# Editing a minibinder against TsaE

The starting design was a 68-residue helical minibinder, docked on the Bacteroidota tRNA threonylcarbamoyladenosine biosynthesis protein TsaE. Nothing here was measured: all structures and binding effects are computational predictions.

Target sequence: MDYSIEYDLDDIGELASTLVQKADSKVLLFYGEMGVGKTTLIKSMVKSMGGHVSATSPTFSLVNEYPVKDDLVYHFDFYRINDPLEALDIGFEDYLGSGHWIFIEWPDIIEVLLPDEVVKIFLNQGKNRSRALDLELVNSN

Starting binder: MPLSPAEARRIMRAAVAAFDADGGPEAFSEVRATFHFLHRRLKGNPELRQWLLDELQGARRRLRRRRR

Co-folded model of the target and the binder:
């Protein structure tokens, strides 16, 4: 992992800004168990990019779209799918080719479809009430 | 011009064969690029679509085993 950080949820705004600044790909994969804070971190990152995550029309798709400053974030959550074809059916290839930010929760099932140049973020429970984050950039060893 | 199923299978098999011969991550990236190229050009052929995905997934499993 390129960077390892322990943080409390109170510090999430500074962390979110740092992650956006450090990312060397606009395709980011978020790994971690249910309830570890992946969605909360994503919302903070969108906010740091000049956007807001407000209630929108209900979606029957696997993707949300968040306008940010001069860009878009496509937020995918693949928790409920069992087949990469389900992602392809909603046009995942078009999102990957869009040039906009792609934030993916539960990426395992669709990793086979992804380009090589992705940023990986691993969230785990830390000791006490903290969280541990490991960041893996494209240009890492 | 739409690709025929036979042409699509031939193209995908060639990419997979090159990967199997070379075995590296760059060769796998070519298999994945070939998959997306072919998949975007399919004309409602669910069986071919599934076959292409199976080939891609199989190649990825072989790549991961070789890195051990």

The site combined a hydrophobic patch (P84, L85, L88, V112, L113) with nearby acidic residues. Below, every residue numbered 83 or higher belongs to the target, and every lower one to the binder.

On binder helix 2, S29 and R32 engaged D116, F35 rested on L88 and L113, H36 and H39 hydrogen-bonded to E93, and R40 paired with D94. On helix 3, R49 paired with D89, L53 covered P84 and L85, L56 and Q57 lay against V112, and R60 paired with E111.

## Trial 1: P25Q + R60N

P25Q + R60N was predicted to strengthen binding and became the current lead. In helix 2, Q25 made a hydrogen bond to D116, which proline, lacking a donor, could not offer. In helix 3, the shorter N60 kept touching V112 but gave up arginine's packing and salt bridge with E111, and Q57 left V112. The new hydrogen bond may have outweighed those losses, but neither edit was tested alone.

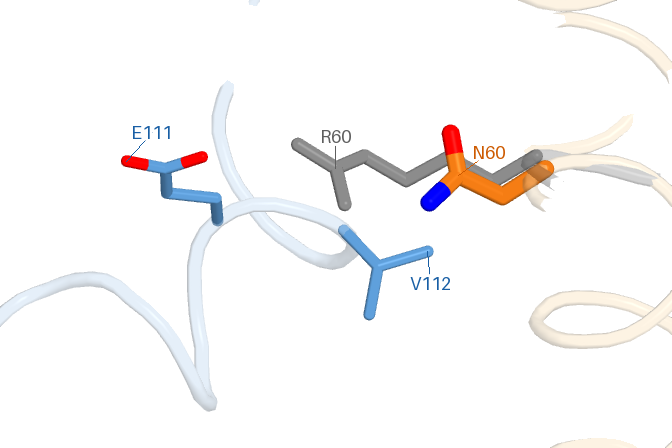
R60N beside target E111 and V112, with the old side chain in gray, the new one in orange and target residues in blue. In every panel, a dashed line is a polar contact in that particular model; the text follows the consensus of the predictions, so the two can differ.

## Trial 2: G23P + H39Q

With G23P + H39Q, the modelled interaction got weaker. Loop position 23 made no lasting target contact as either residue. Q39 preserved the L88 contact and the hydrogen bond to E93 but no longer packed against E93, and neighboring H36 lost hold of that glutamate entirely. The contacts pointed toward H39Q, though this pair could not separate the two edits.

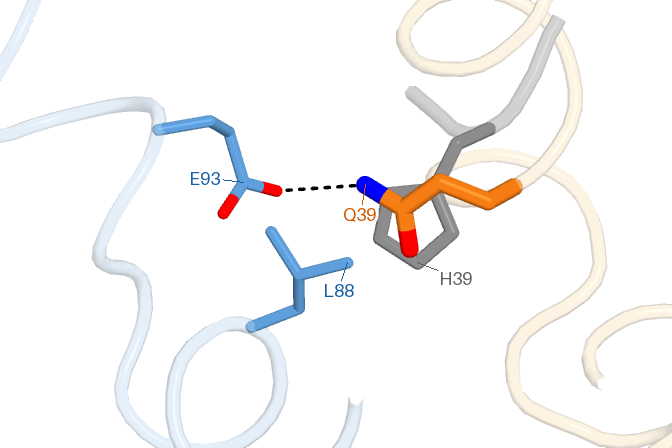
H39Q with target L88 and E93.

## Trial 3: H36F + R40K

H36F + R40K scored below the current lead. H36 had hydrogen-bonded to both E93 and the L113 backbone. Phenylalanine stayed against those residues and reached L88, but its ring cannot make such bonds. K40 only grazed E93 instead of pairing with D94, and H39 stopped packing against E93. Either edit could have been costly.

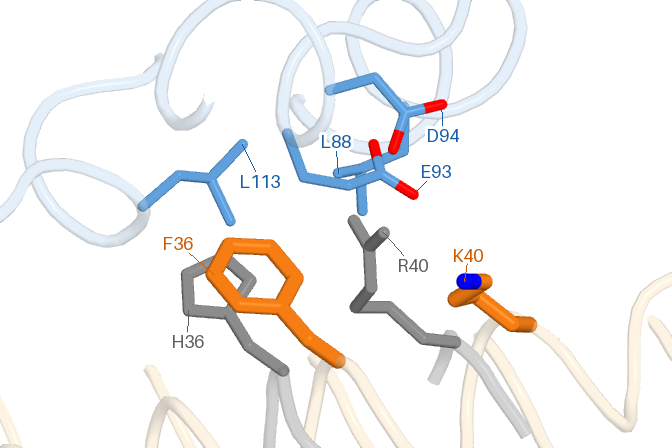
H36F and R40K among target L88, E93, D94 and L113.

## Trial 4: H36F

H36F alone was predicted to be deleterious. The ring again traded histidine's hydrogen bonds for contact with L88, while H39 disengaged from E93. A new salt bridge from R40 to E93 and the return of Q57 to V112 did not compensate. Position 36 apparently needed polar atoms as well as a flat shape.

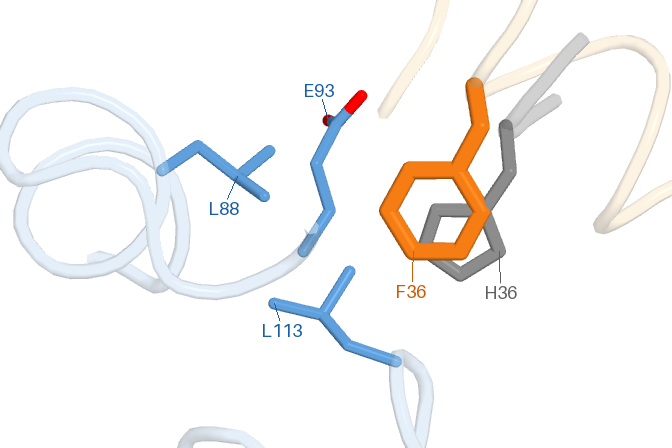
H36F with target L88, E93 and L113.

## Trial 5: R40P

R40P was predicted to weaken binding substantially. The salt bridge to D94 vanished, leaving proline just brushing E93. H39 also lost its packing against E93, and R49 its bridge to D89. Proline lacks the backbone NH that a helix relies on, so distortion of helix 2 may explain why the damage spread.

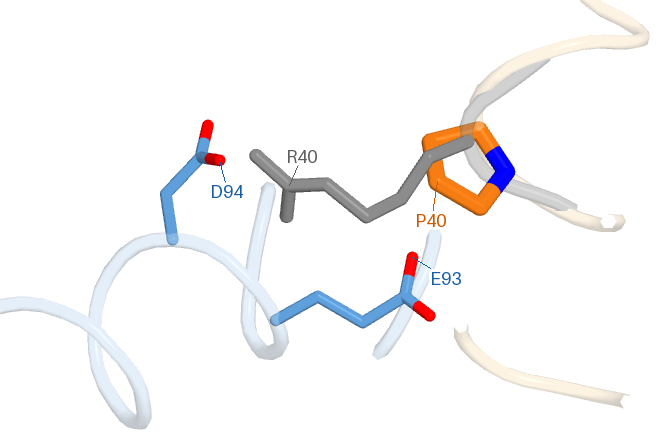
R40P near target E93 and D94.

## Trial 6: H39K

H39K scored far below the current lead. The binder could no longer be placed with confidence, so there were no new contacts to interpret. A positive charge near E93 looks attractive on paper, but a flexible lysine may be a poor substitute for a ring that both lay against L88 and hydrogen-bonded to E93.

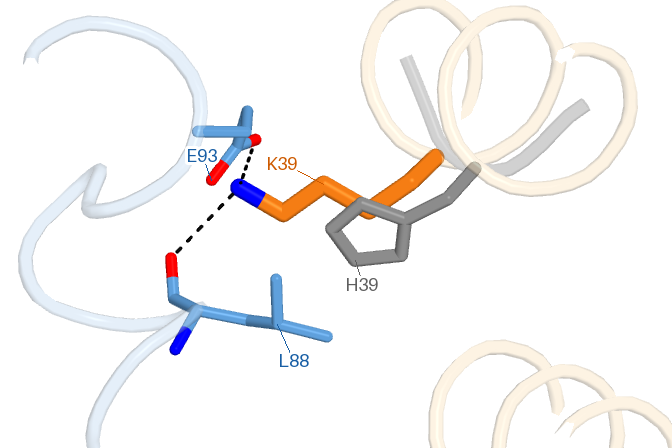
H39K with target L88 and E93.

## Trial 7: H39Q + K43R

H39Q + K43R weakened the modelled interaction. In the loop after helix 2, R43 formed a salt bridge to E93, where lysine had made no persistent contact. However, Q39 lost histidine's packing against E93, and H36 lost its hydrogen bond to it. Giving the glutamate another partner did not appear to make up for disturbing the histidines.

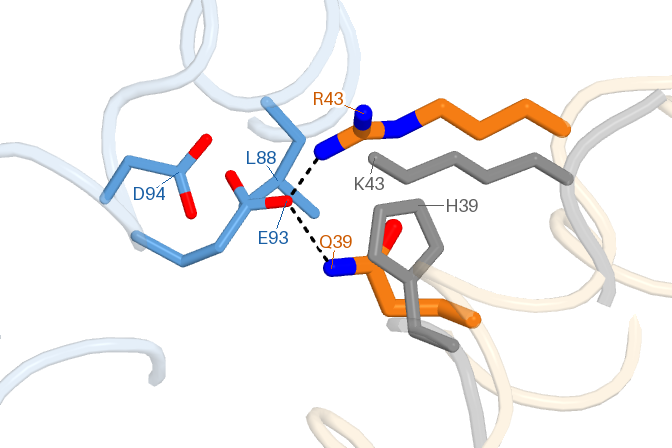
H39Q and K43R near target L88, E93 and D94.

## Trial 8: L53V + N60P

L53V + N60P was predicted to be strongly deleterious. No reliable binding arrangement emerged. L53 had covered P84 and L85, and N60 had touched V112. Valine is shorter and less suited to helices than leucine, and proline can kink a helix, so either or both could have unseated helix 3.

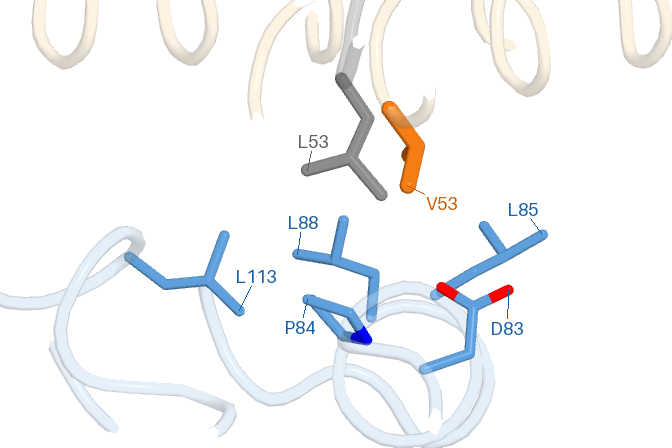
L53V facing target D83, P84, L85, L88 and L113.

## Trial 9: H39Q

By itself, H39Q was predicted to weaken binding. Glutamine still touched L88 and hydrogen-bonded to E93, but its packing against E93 went, as did H36's contacts with that residue. Q50 settled against L85 without rescuing the result. The H39 ring probably helped keep E93 positioned for both histidines.

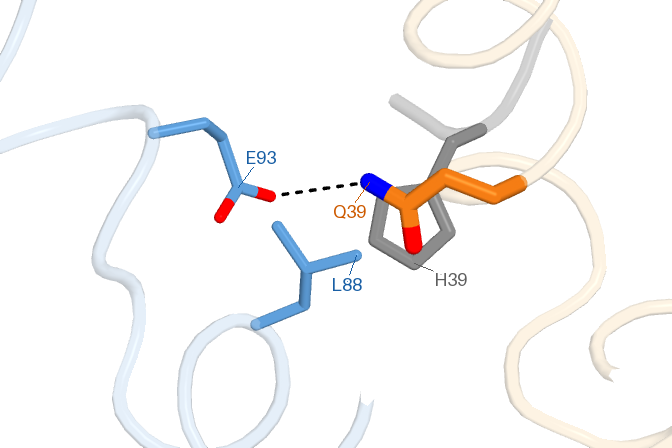
H39Q alongside target L88 and E93.

## Trial 10: R49Q

R49Q scored below the current lead. Arginine at this helix 3 position had formed a salt bridge with D89, whereas the shorter, uncharged glutamine found no regular partner. Q50 again gained contact with L85, but the lost charge pair seemed to matter more.

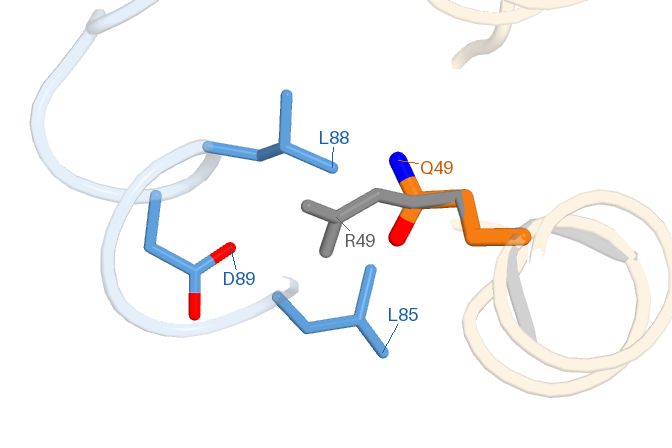
R49Q near target L85, L88 and D89.

## Trial 11: R64K

R64K was predicted to be neutral and was not kept. R64, near the end of helix 3, had no sustained contact with the target, and lysine only skimmed E111. The swap preserved the charge and changed little at the interface.

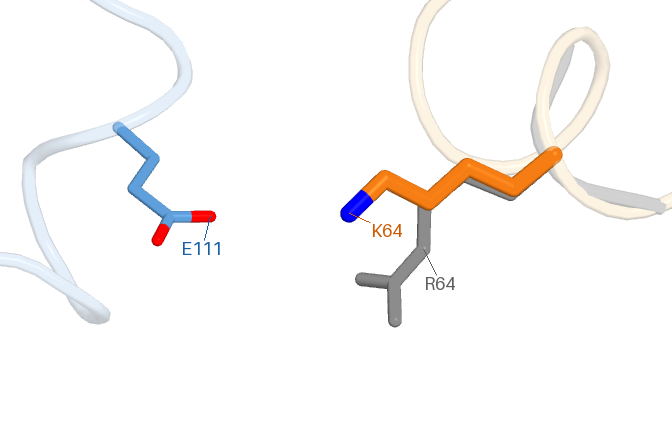
R64K near target E111.

## Trial 12: E30R

E30R left the modelled interaction about the same and was not carried forward. Neither side chain at this helix 2 position engaged the target. Even beside an acidic site, extra positive charge seemed to achieve little without a partner in reach.

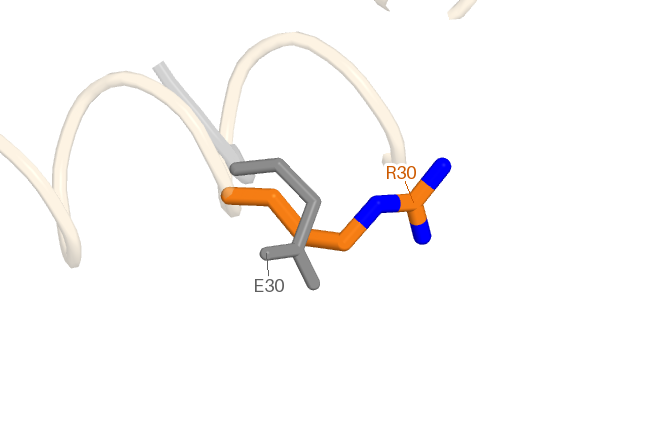
E30R, with no target residue close enough to be drawn.

## Trial 13: Q50R

Q50R was predicted to be beneficial and joined P25Q + R60N in the current lead. In helix 3, glutamine had made only glancing contact with D83 and L85. Arginine formed a salt bridge to D83 and packed against L85. It likely suited this spot because its long aliphatic stem could lie on the leucine while its charged tip reached the aspartate.

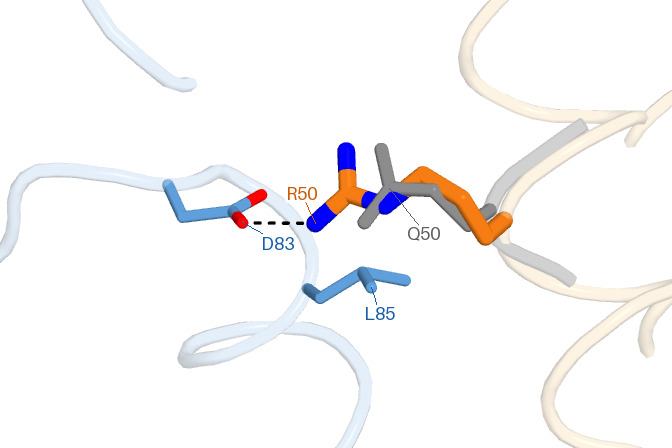
Q50R with target D83 and L85.

## Trial 14: R32Y + R50A

The modelled interaction became much weaker with R32Y + R50A. The complex was too uncertain to read contacts from. R32 had lain along L113, L114 and P115, hydrogen-bonded to the L114 backbone and paired with D116, while R50 had engaged D83 and L85. Tyrosine and alanine cannot supply those salt bridges, but how much each edit cost remained unknown.

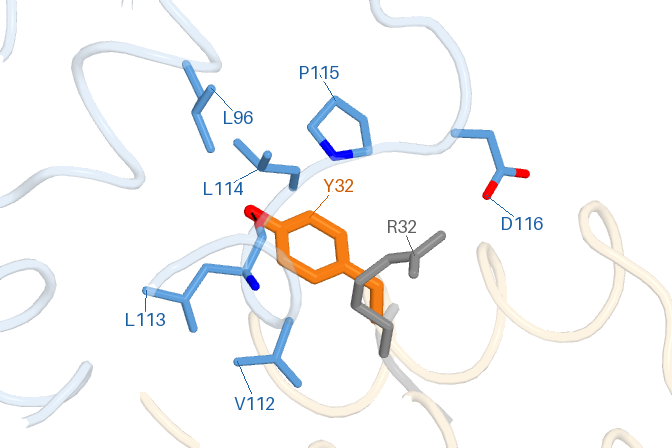
R32Y near target L96, V112, L113, L114, P115 and D116.

## Trial 15: R64K

R64K, now on the lead containing R50, scored about level with it and was not kept. This time R64 had a salt bridge to E111, which lysine did not maintain. Losing it made no clear difference, suggesting that this peripheral pair contributed little.

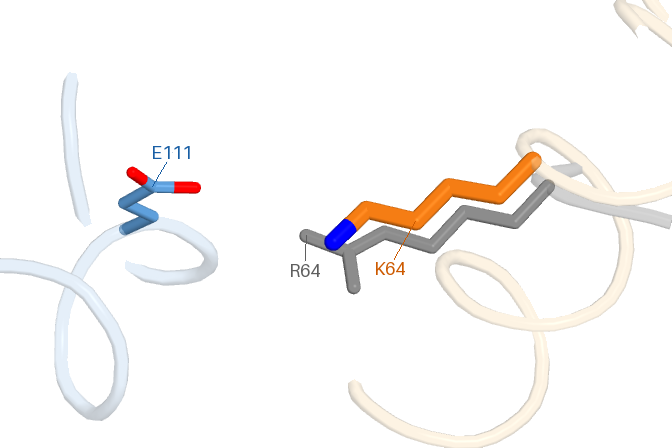
R64K beside target E111.

## Trial 16: R13E + H36F

R13E + H36F was predicted to weaken binding. Position 13, in helix 1, stayed clear of the target with either charge. F36 packed against E93 and L113 without histidine's hydrogen bonds, and H39 let go of E93, although Q25 gained packing against D116. This resembled H36F alone, but an effect of R13E could not be excluded.

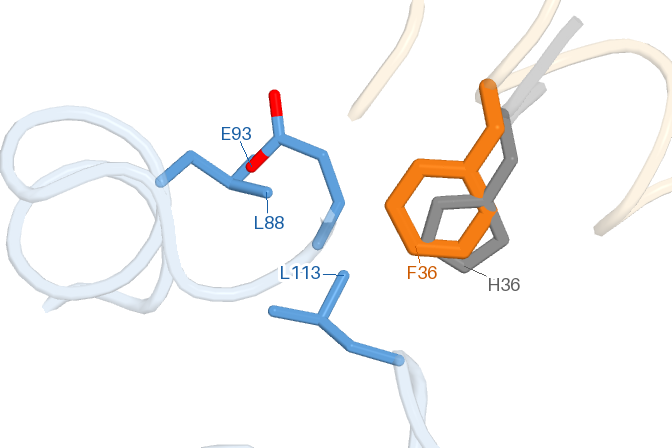
H36F beside target L88, E93 and L113.

## Trial 17: A33S + H39Q

A33S + H39Q scored far below the current lead. Position 33 in helix 2 had no stable target contact before or after. Q39 retained only its contact with L88, now lacking even the hydrogen bond to E93, and H36 also detached from E93. Both positions had thus lost their grip on that glutamate.

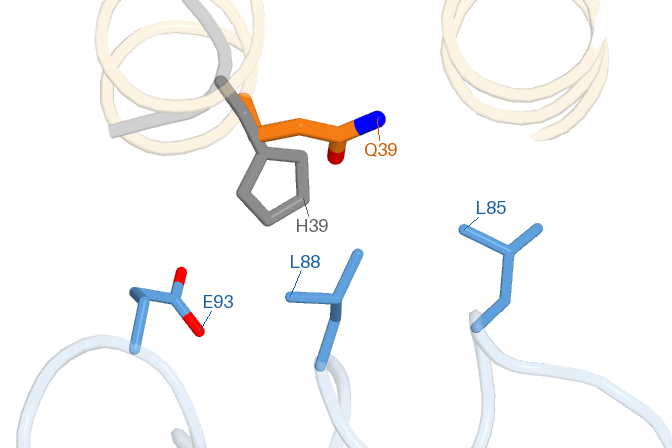
H39Q near target L85, L88 and E93.

## Trial 18: H39Q

H39Q alone on this lead was predicted to be strongly deleterious. Again Q39 touched only L88 and H36 lost E93, while R64 also lost its bridge to E111. A33S was therefore not needed for a large drop. The penalty was greater than in trial 9, where Q39 had kept its hydrogen bond to E93, though the contacts did not reveal why that bond failed here.

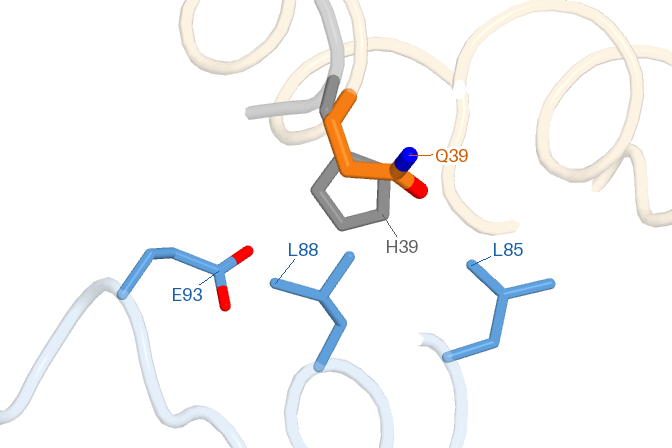
H39Q with target L85, L88 and E93.

## The final design and what TsaE wants

The best design came from trial 13 and carried P25Q + Q50R + R60N. It scored far above the start, with a confidently predicted interface.

Final binder: MPLSPAEARRIMRAAVAAFDADGGQEAFSEVRATFHFLHRRLKGNPELRRWLLDELQGANRRLRRRRR

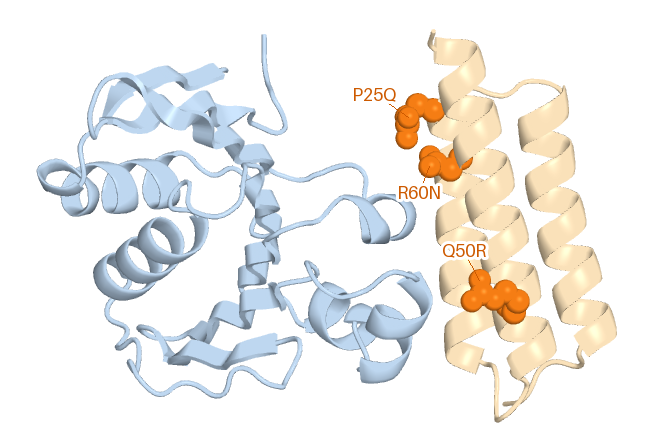
The final complex, with the target in pale blue, the binder in pale orange and side chains that differ from the start as orange spheres.

The predictions favored hydrophobic cover bordered by well-placed polar and positive side chains. F35, L53 and L56 covered the nonpolar patch, while Q25, S29 and R32 gathered around D116. These roles rested mainly on modelled contacts, since none of those positions was edited alone.

The clearest preference was for histidine at both 36 and 39, where a ring could pack against the target and hydrogen-bond to E93. Arginine was favored at 40, 49 and 50, facing D94, D89 and D83 respectively. Pairing with E111 appeared dispensable, and position 64 accepted either arginine or lysine.

The predictions argued against phenylalanine at 36, glutamine or lysine at 39, glutamine at 49, and proline within the contacting stretches of the helices. Added positive charge was favored where it reached an acidic partner and left the histidines' hold on E93 intact.